The binder covers a patch on a putative DNA endonuclease formed by a helix near the target's N terminus and a nearby loop. The helix presents a mix of polar, basic and hydrophobic side chains, and the loop adds an aspartate, a tyrosine and a serine.

Target sequence: MRKLTRTQLRGWSISHLTNAQGGLCPLCGKPIDYSIPREAVVDHDHDTGEIRGVLHRSCNAAEGKVSNAAGRWGAKSTSYADIVPFLENLVQYLKSTGTGLMYPGHKSPEEAAEAKRVKRNKAAAVRRAAAKVRTMPRKET

Starting minibinder, 67 residues: VNLEDYPEELLDAAFLALWYEARHGDRRGAREVFKEFLRRNSRRRFRDPDRVFDRLMRYYEREFGLR

Modelled complex:
Amino acid sequence: MRKLTRTQLRGWSISHLTNAQGGLCPLCGKPIDYSIPREAVVDHDHDTGEIRGVLHRSCNAAEGKVSNAAGRWGAKSTSYADIVPFLENLVQYLKSTGTGLMYPGHKSPEEAAEAKRVKRNKAAAVRRAAAKVRTMPRKET
Amino acid sequence: VNLEDYPEELLDAAFLALWYEARHGDRRGAREVFKEFLRRNSRRRFRDPDRVFDRLMRYYEREFGLR
Repeated sequence: MRKLTRTQLRGWSISHLTNAQGGLCPLCGKPIDYSIPREAVVDHDHDTGEIRGVLHRSCNAAEGKVSNAAGRWGAKSTSYADIVPFLENLVQYLKSTGTGLMYPGHKSPEEAAEAKRVKRNKAAAVRRAAAKVRTMPRKET
Repeated sequence: VNLEDYPEELLDAAFLALWYEARHGDRRGAREVFKEFLRRNSRRRFRDPDRVFDRLMRYYEREFGLR
């Protein structure tokens, strides 16, 4: 496996982004613009040293956070050999058809919007009633 | 060509010029980006910036297939 110098890596990264990645970050699918400072990083496999590609700096950080969480709490391993299968299962799970049942107490967007309107109207009515009480004559006992 | 022999500001200018050319397909514009970067970011004068530009672009094109 050929090892690049730092100066070679910079030129290589433009070639790879352009010719192999279509100008896009492979994680978010959005363009990378090298005219923006600290826009991008060259990512590598920490076990082998192999260069993977060019990512947005933020997307690279996101991958690190996702992999660390998946390793710590899910796969219980720091190895990508264990983390990647967990992440594949996670994606498939989130894409799968649900049970068709609704969790107790959950409100639809429409139900939530209606509850907010009712709450707002009730608060306004309480304020109007309180204002009327403040102006009412007191009765003597 | 040994890139480590070049001042960092020349290599930085070349990087931006490579990006400009890759994005716009415009070698003339890339040359102006290179020279403008040096005017704004270097306290020294470079004797032949067009020759340095051509040499660096040719190196990266040959080494990594840039156009």

Every structure and effect described here is a prediction, and none rests on a binding measurement.

In the starting design, the binder's first helix sets Phe15, Leu18 and Trp19 against target Ile14, while its Asp12 and Arg23 pair with target Arg10 and Asp33. Binder Leu3, Glu4 and Leu11 gather around target Thr7, and the binder's third helix lays Tyr60 and Phe64 along the target helix. Each mutant is made from, and compared with, the best binder so far, called the template.

Leucine 11 to methionine scores level with the template and is not kept. The leucine rests against target Thr7. Methionine is similarly hydrophobic, but the mutant cannot be placed reliably, so its contacts are unknown.

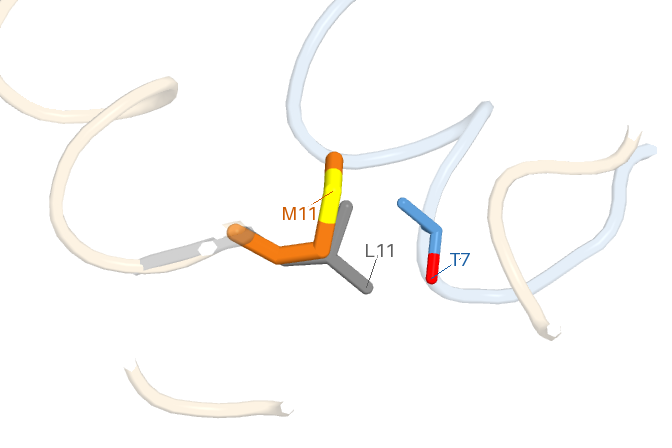
Leucine 11 to methionine beside target Thr7, with the old side chain gray, the new one orange and the target blue. In every panel, a dashed line is a polar contact in that particular model; the discussion ignores those that don't recur across predictions.

Phenylalanine 37 to tyrosine with tyrosine 60 to tryptophan also scores about the same, leaving the template unchanged. Binder Phe37 has no lasting contact, whereas Tyr60 hydrogen-bonds to the backbone of target Thr7 and covers target Gly11. The mutant's pose is uncertain, and the contacts do not explain the tie.

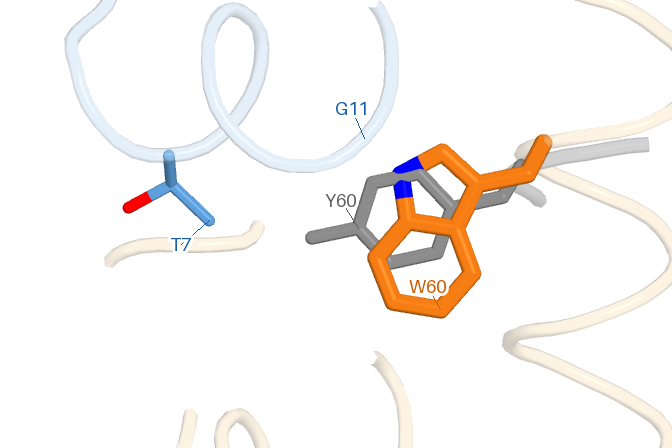
Tyrosine 60 to tryptophan, with target Thr7 and Gly11.

Arginine 40 to lysine with asparagine 41 to histidine scores on a par with the template, which stays. Both positions lie on the second helix and make no steady contact before or after, which probably accounts for the result.

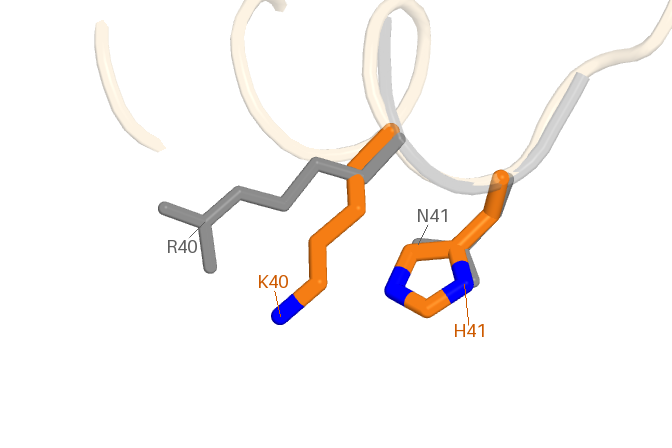
Arginine 40 to lysine and asparagine 41 to histidine, with no target residue near enough to draw.

A mutant combining leucine 16 to alanine, glutamate 32 to arginine and lysine 35 to tyrosine scores below the template. Binder Leu16 only grazes target Ser35, and the two second-helix residues have no stable partner on the target. With no dependable model of the new complex, the cause remains open.

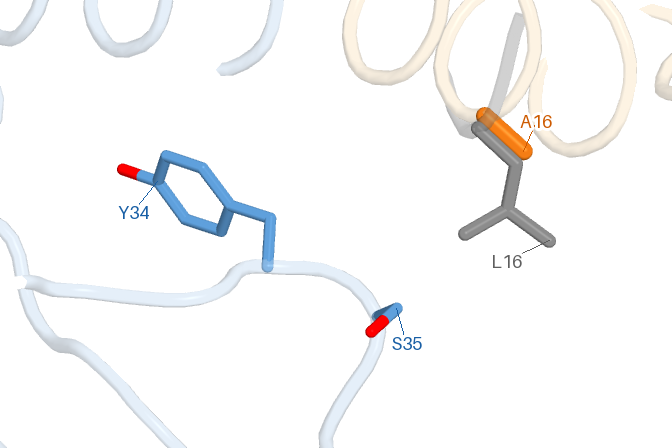
Leucine 16 to alanine, overlaid on the template's pose, with target Tyr34 and Ser35.

Leucine 11 to isoleucine, phenylalanine 15 to threonine and leucine 66 to alanine together score above the template and are carried forward. Binder Ile11 touches target Arg10 as well as Thr7, and binder Thr15 keeps the phenylalanine's contacts with target Arg10, Ile14 and Tyr34. Binder Ala66 gives up packing against target Ile14 and Ser15, and only brushes the surface. Elsewhere, binder Glu8 gains a salt bridge to target Arg10, while binder Trp19 loses its hydrogen bond to target Asp33. Smaller side chains may let the binder settle differently, but no mutation can be credited alone.

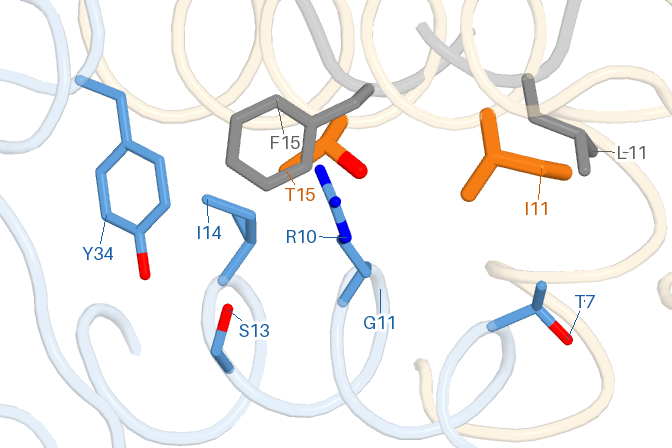
Phenylalanine 15 to threonine and leucine 11 to isoleucine, with target Thr7, Arg10, Ile14 and Tyr34.

Leucine 18 to isoleucine with tyrosine 60 to tryptophan scores far below the new template. Binder Leu18 lies against target Ile14, and Tyr60 bonds to the target backbone; the mutant has no reliable placement. Altered branching or loss of the hydroxyl could matter, although the tryptophan appeared earlier without evident cost.

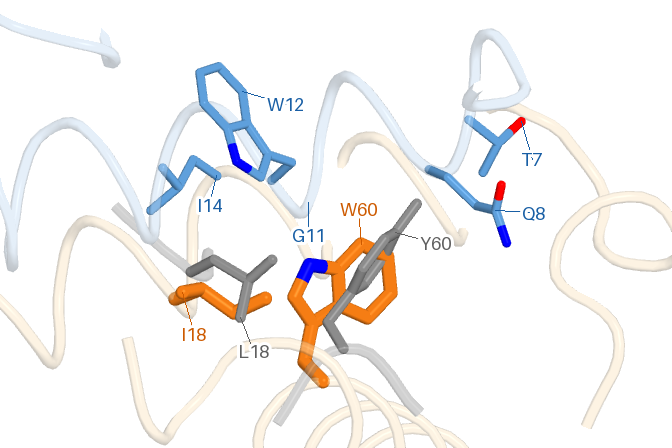
Tyrosine 60 to tryptophan and leucine 18 to isoleucine, with target Thr7, Gly11 and Ile14.

Phenylalanine 64 to serine, on its own, scores far below the template. The ring packs against target Leu4, Gln8 and Trp12, and its backbone bonds to target Ser15. The mutant's position is unresolved, but serine is probably too small and polar to cover this surface.

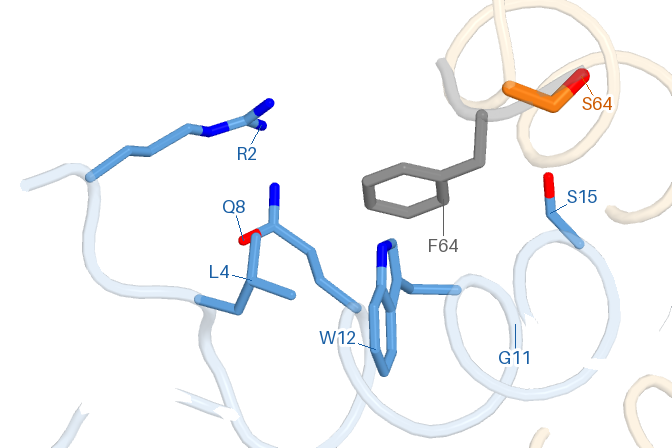
Phenylalanine 64 to serine, overlaid on the template's pose, with target Leu4, Gln8, Trp12 and Ser15.

With leucine 3 to glutamine, glutamate 4 to arginine and phenylalanine 64 to alanine, the design scores far below the template. Binder Leu3 and Glu4 both touch target Thr7, and the glutamate hydrogen-bonds to target Thr5 and Thr7. No trustworthy pose emerges. Losing the ring may be sufficient, given the serine result, so the cost of the other mutations is unclear.

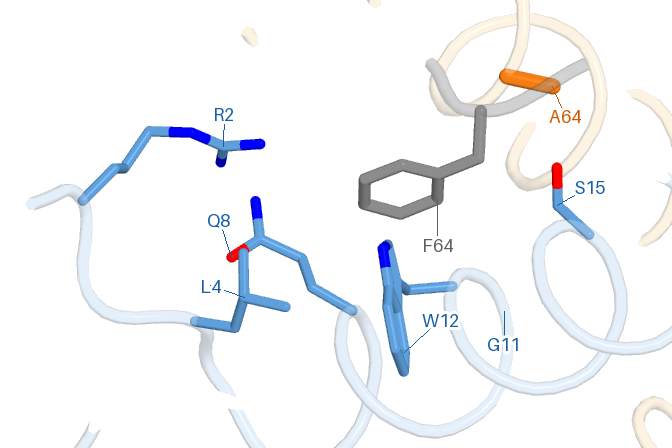
Phenylalanine 64 to alanine, with target Leu4, Gln8 and Trp12.

Isoleucine 11 to leucine, a reversion, scores above the template and replaces it. The leucine keeps target Arg10 but leaves target Thr7, against which binder Tyr59 and Tyr60 now pack. Binder Phe64 gains target Gly11, though binder Trp19 loses target Ile14. Leucine generally suits a helix better than beta-branched isoleucine, which may explain the gain.

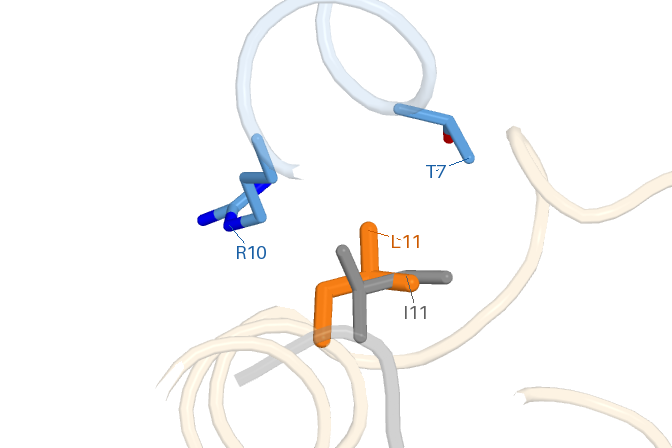
Isoleucine 11 to leucine, with target Thr7 and Arg10.

Glutamate 4 to phenylalanine, leucine 16 to methionine and phenylalanine 64 to asparagine jointly score far below the template. The mutant, whose placement is uncertain, lacks both the carboxylate that bonds to target Thr5 and Thr7 and the ring that covers target Gly11 and Trp12. Either loss plausibly outweighs the milder swap at binder Leu16, which touches target Tyr34 and Ser35.

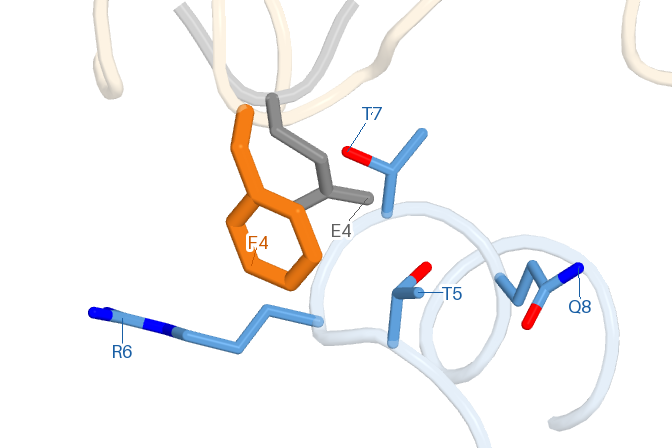
Glutamate 4 to phenylalanine, overlaid on the template's pose, with target Thr5 through Gln8.

Leucine 16 to alanine with phenylalanine 37 to tyrosine scores above the template, and both are kept. Binder Ala16 largely withdraws from target Tyr34 and Ser35, while binder Tyr37 packs against target Ser35 and Pro37, where phenylalanine had no steady contact. Binder Asn41 also reaches target Pro37. Each mutation appeared earlier in other company without benefit, so they may cooperate, with alanine making room for the second helix to meet the loop.

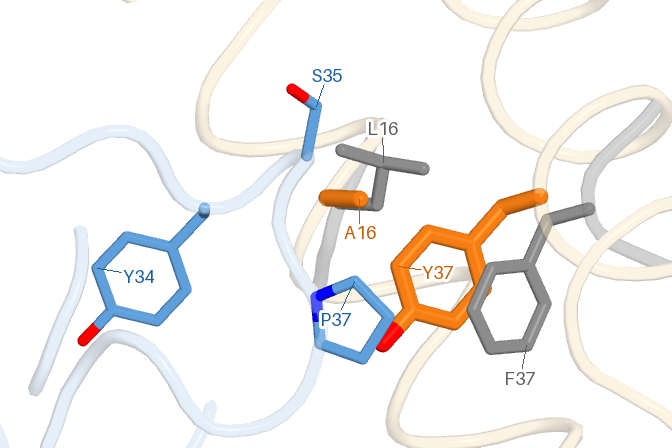
Leucine 16 to alanine and phenylalanine 37 to tyrosine, with target Tyr34, Ser35 and Pro37.

Asparagine 41 to histidine scores even with the template and is not adopted. Either side chain rests on target Pro37, suggesting that this contact tolerates some variation in shape.

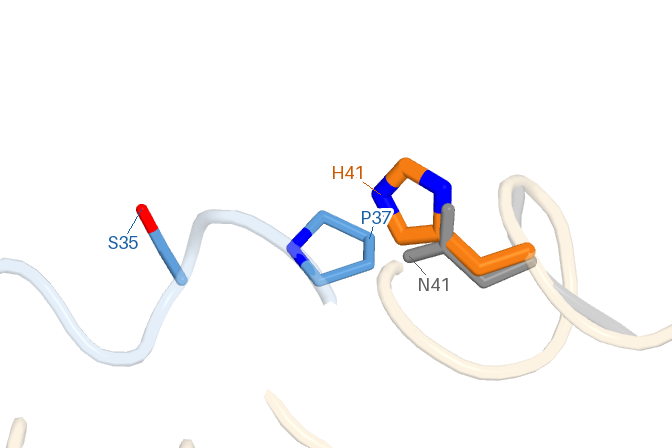
Asparagine 41 to histidine, with target Ser35 and Pro37.

The pairing of tryptophan 19 to serine and phenylalanine 64 to leucine scores far below the template. Binder Trp19 hydrogen-bonds to the backbone of target Ile32 and lies against target Asp33 and Tyr34; serine retains only the tyrosine contact. Binder Leu64 still touches target Gly11 but misses target Gln8 and Trp12. Both sites lose a broad aromatic face, and their shares of the cost cannot be separated.

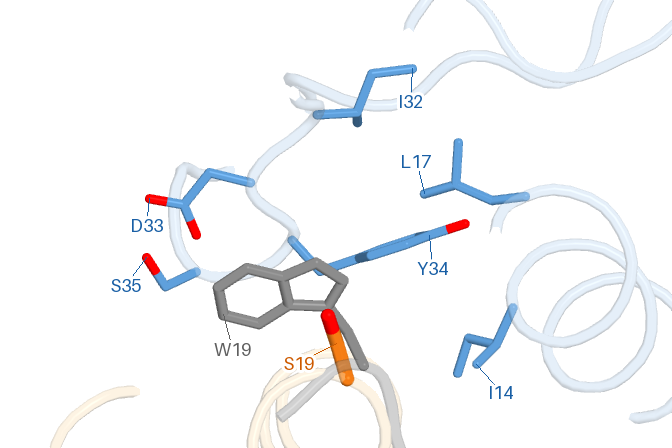
Tryptophan 19 to serine, with target Ile32, Asp33 and Tyr34.

Tyrosine 60 to histidine scores far below the template. Histidine preserves the packing against target Thr7 and Gly11 but loses the hydrogen bond to that threonine's backbone. The shorter side chain presumably cannot span the distance that the tyrosine hydroxyl does.

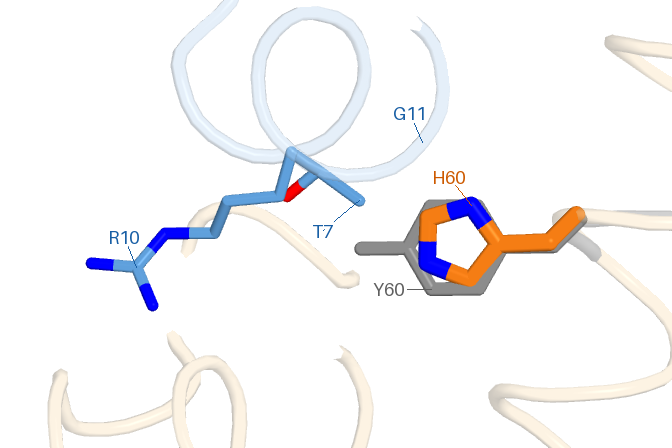
Tyrosine 60 to histidine, with target Thr7, Arg10 and Gly11.

A mutant carrying leucine 11 to methionine, tyrosine 60 to threonine and phenylalanine 64 to glutamate scores far below the template. Binder Leu11 contacts target Thr7 and Arg10 in this template, and both rings cover target Gly11. The new contacts are indeterminate, but the single mutants at positions 60 and 64 point to the lost rings.

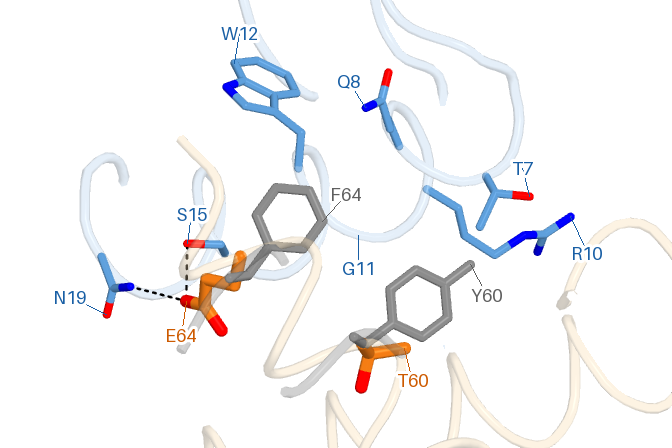
Phenylalanine 64 to glutamate and tyrosine 60 to threonine, with target Thr7, Gln8, Gly11 and Trp12.

Threonine 15 to leucine scores far below the template. The threonine sits among target Arg10, Ile14 and Tyr34, and the mutant yields no convincing pose. Leucine may fit this spot poorly in the present arrangement, although size alone is an incomplete explanation, since the starting design accommodates phenylalanine.

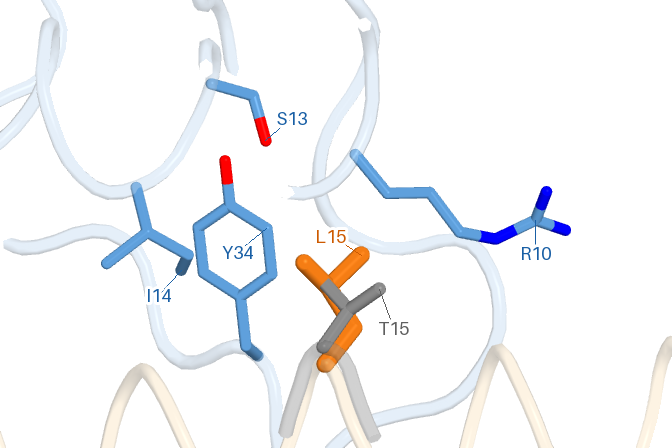
Threonine 15 to leucine, with target Arg10, Ile14 and Tyr34.

Together, threonine 15 to glutamate, tryptophan 19 to histidine and arginine 67 to tyrosine score far below the template. Binder Thr15 and Trp19 both meet target Tyr34, while binder Arg67 merely skims target Ser15. A charge beside target Ile14 or a smaller ring at the loop could be responsible, but the model is too uncertain to tell.

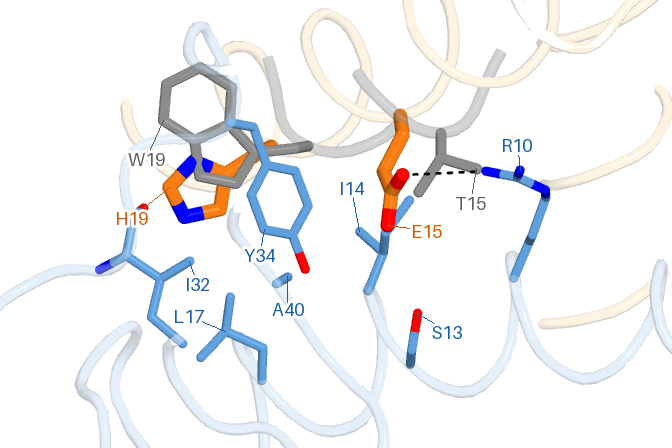
Tryptophan 19 to histidine and threonine 15 to glutamate, with target Arg10, Ile14, Ile32 and Tyr34.

Glutamate 4 to tryptophan with tryptophan 19 to leucine likewise scores far below the template. The mutant cannot be positioned with confidence. It removes the carboxylate that engages target Thr5 and Thr7 and the indole that bonds to the backbone of target Ile32, and either loss could contribute.

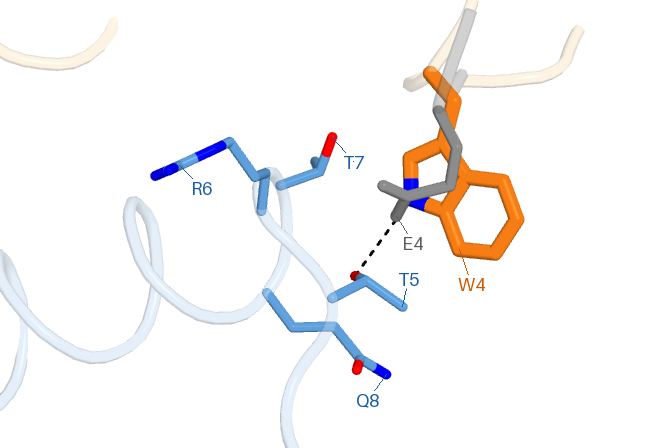
Glutamate 4 to tryptophan, with target Thr5 through Gln8.

Leucine 11 to lysine scores below the template. Lysine keeps the packing against target Thr7 and Arg10 and adds a hydrogen bond to the threonine, but brings a positive charge close to the arginine. Target Arg6 also loses its salt bridge to binder Glu8 and its bonds to the binder backbone. Repulsion probably outweighs the added bond.

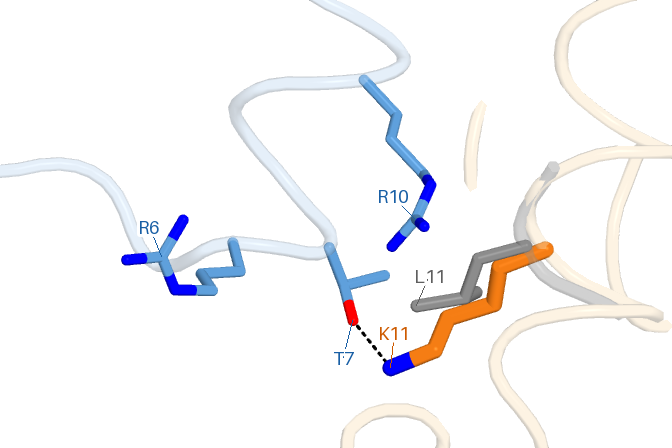
Leucine 11 to lysine, with target Arg6, Thr7 and Arg10.

The best design carries phenylalanine 15 to threonine, leucine 16 to alanine, phenylalanine 37 to tyrosine and leucine 66 to alanine. It scores far above the starting design, and its interface is predicted with confidence.

Final sequence: VNLEDYPEELLDAATAALWYEARHGDRRGAREVFKEYLRRNSRRRFRDPDRVFDRLMRYYEREFGAR

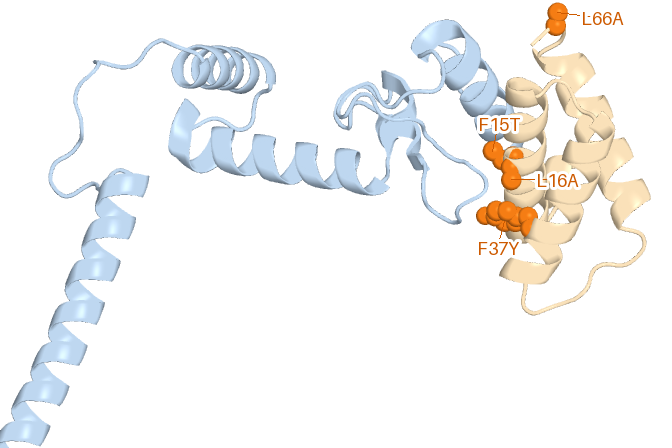
The final complex, with the target pale blue, the binder pale orange and side chains that differ from the start as orange spheres.

Against this target, the predictions favor aromatic side chains over the helix surface around target Gly11, where the absence of a side chain leaves room for rings. The clearest cases are binder Phe64, beside target Trp12, and binder Tyr60, which reaches the backbone of target Thr7. Near target Arg6 and Arg10, the favored design supplies acidic Glu8 and Asp12, with an uncharged leucine at binder position 11. It also keeps Glu4 as a hydrogen-bond partner for target Thr5 and Thr7, and places compact Thr15 and hydrophobic Leu18 against target Ile14.

At the target loop, the models favor binder Trp19, along with the pair Ala16 and Tyr37, although the evidence for these, as for binder Glu4 and Leu18, comes only from combined mutations. The changes predicted to be worth avoiding are small or polar residues at binder position 64, shorter side chains at 60, leucine at 15, and isoleucine or a positive charge at 11.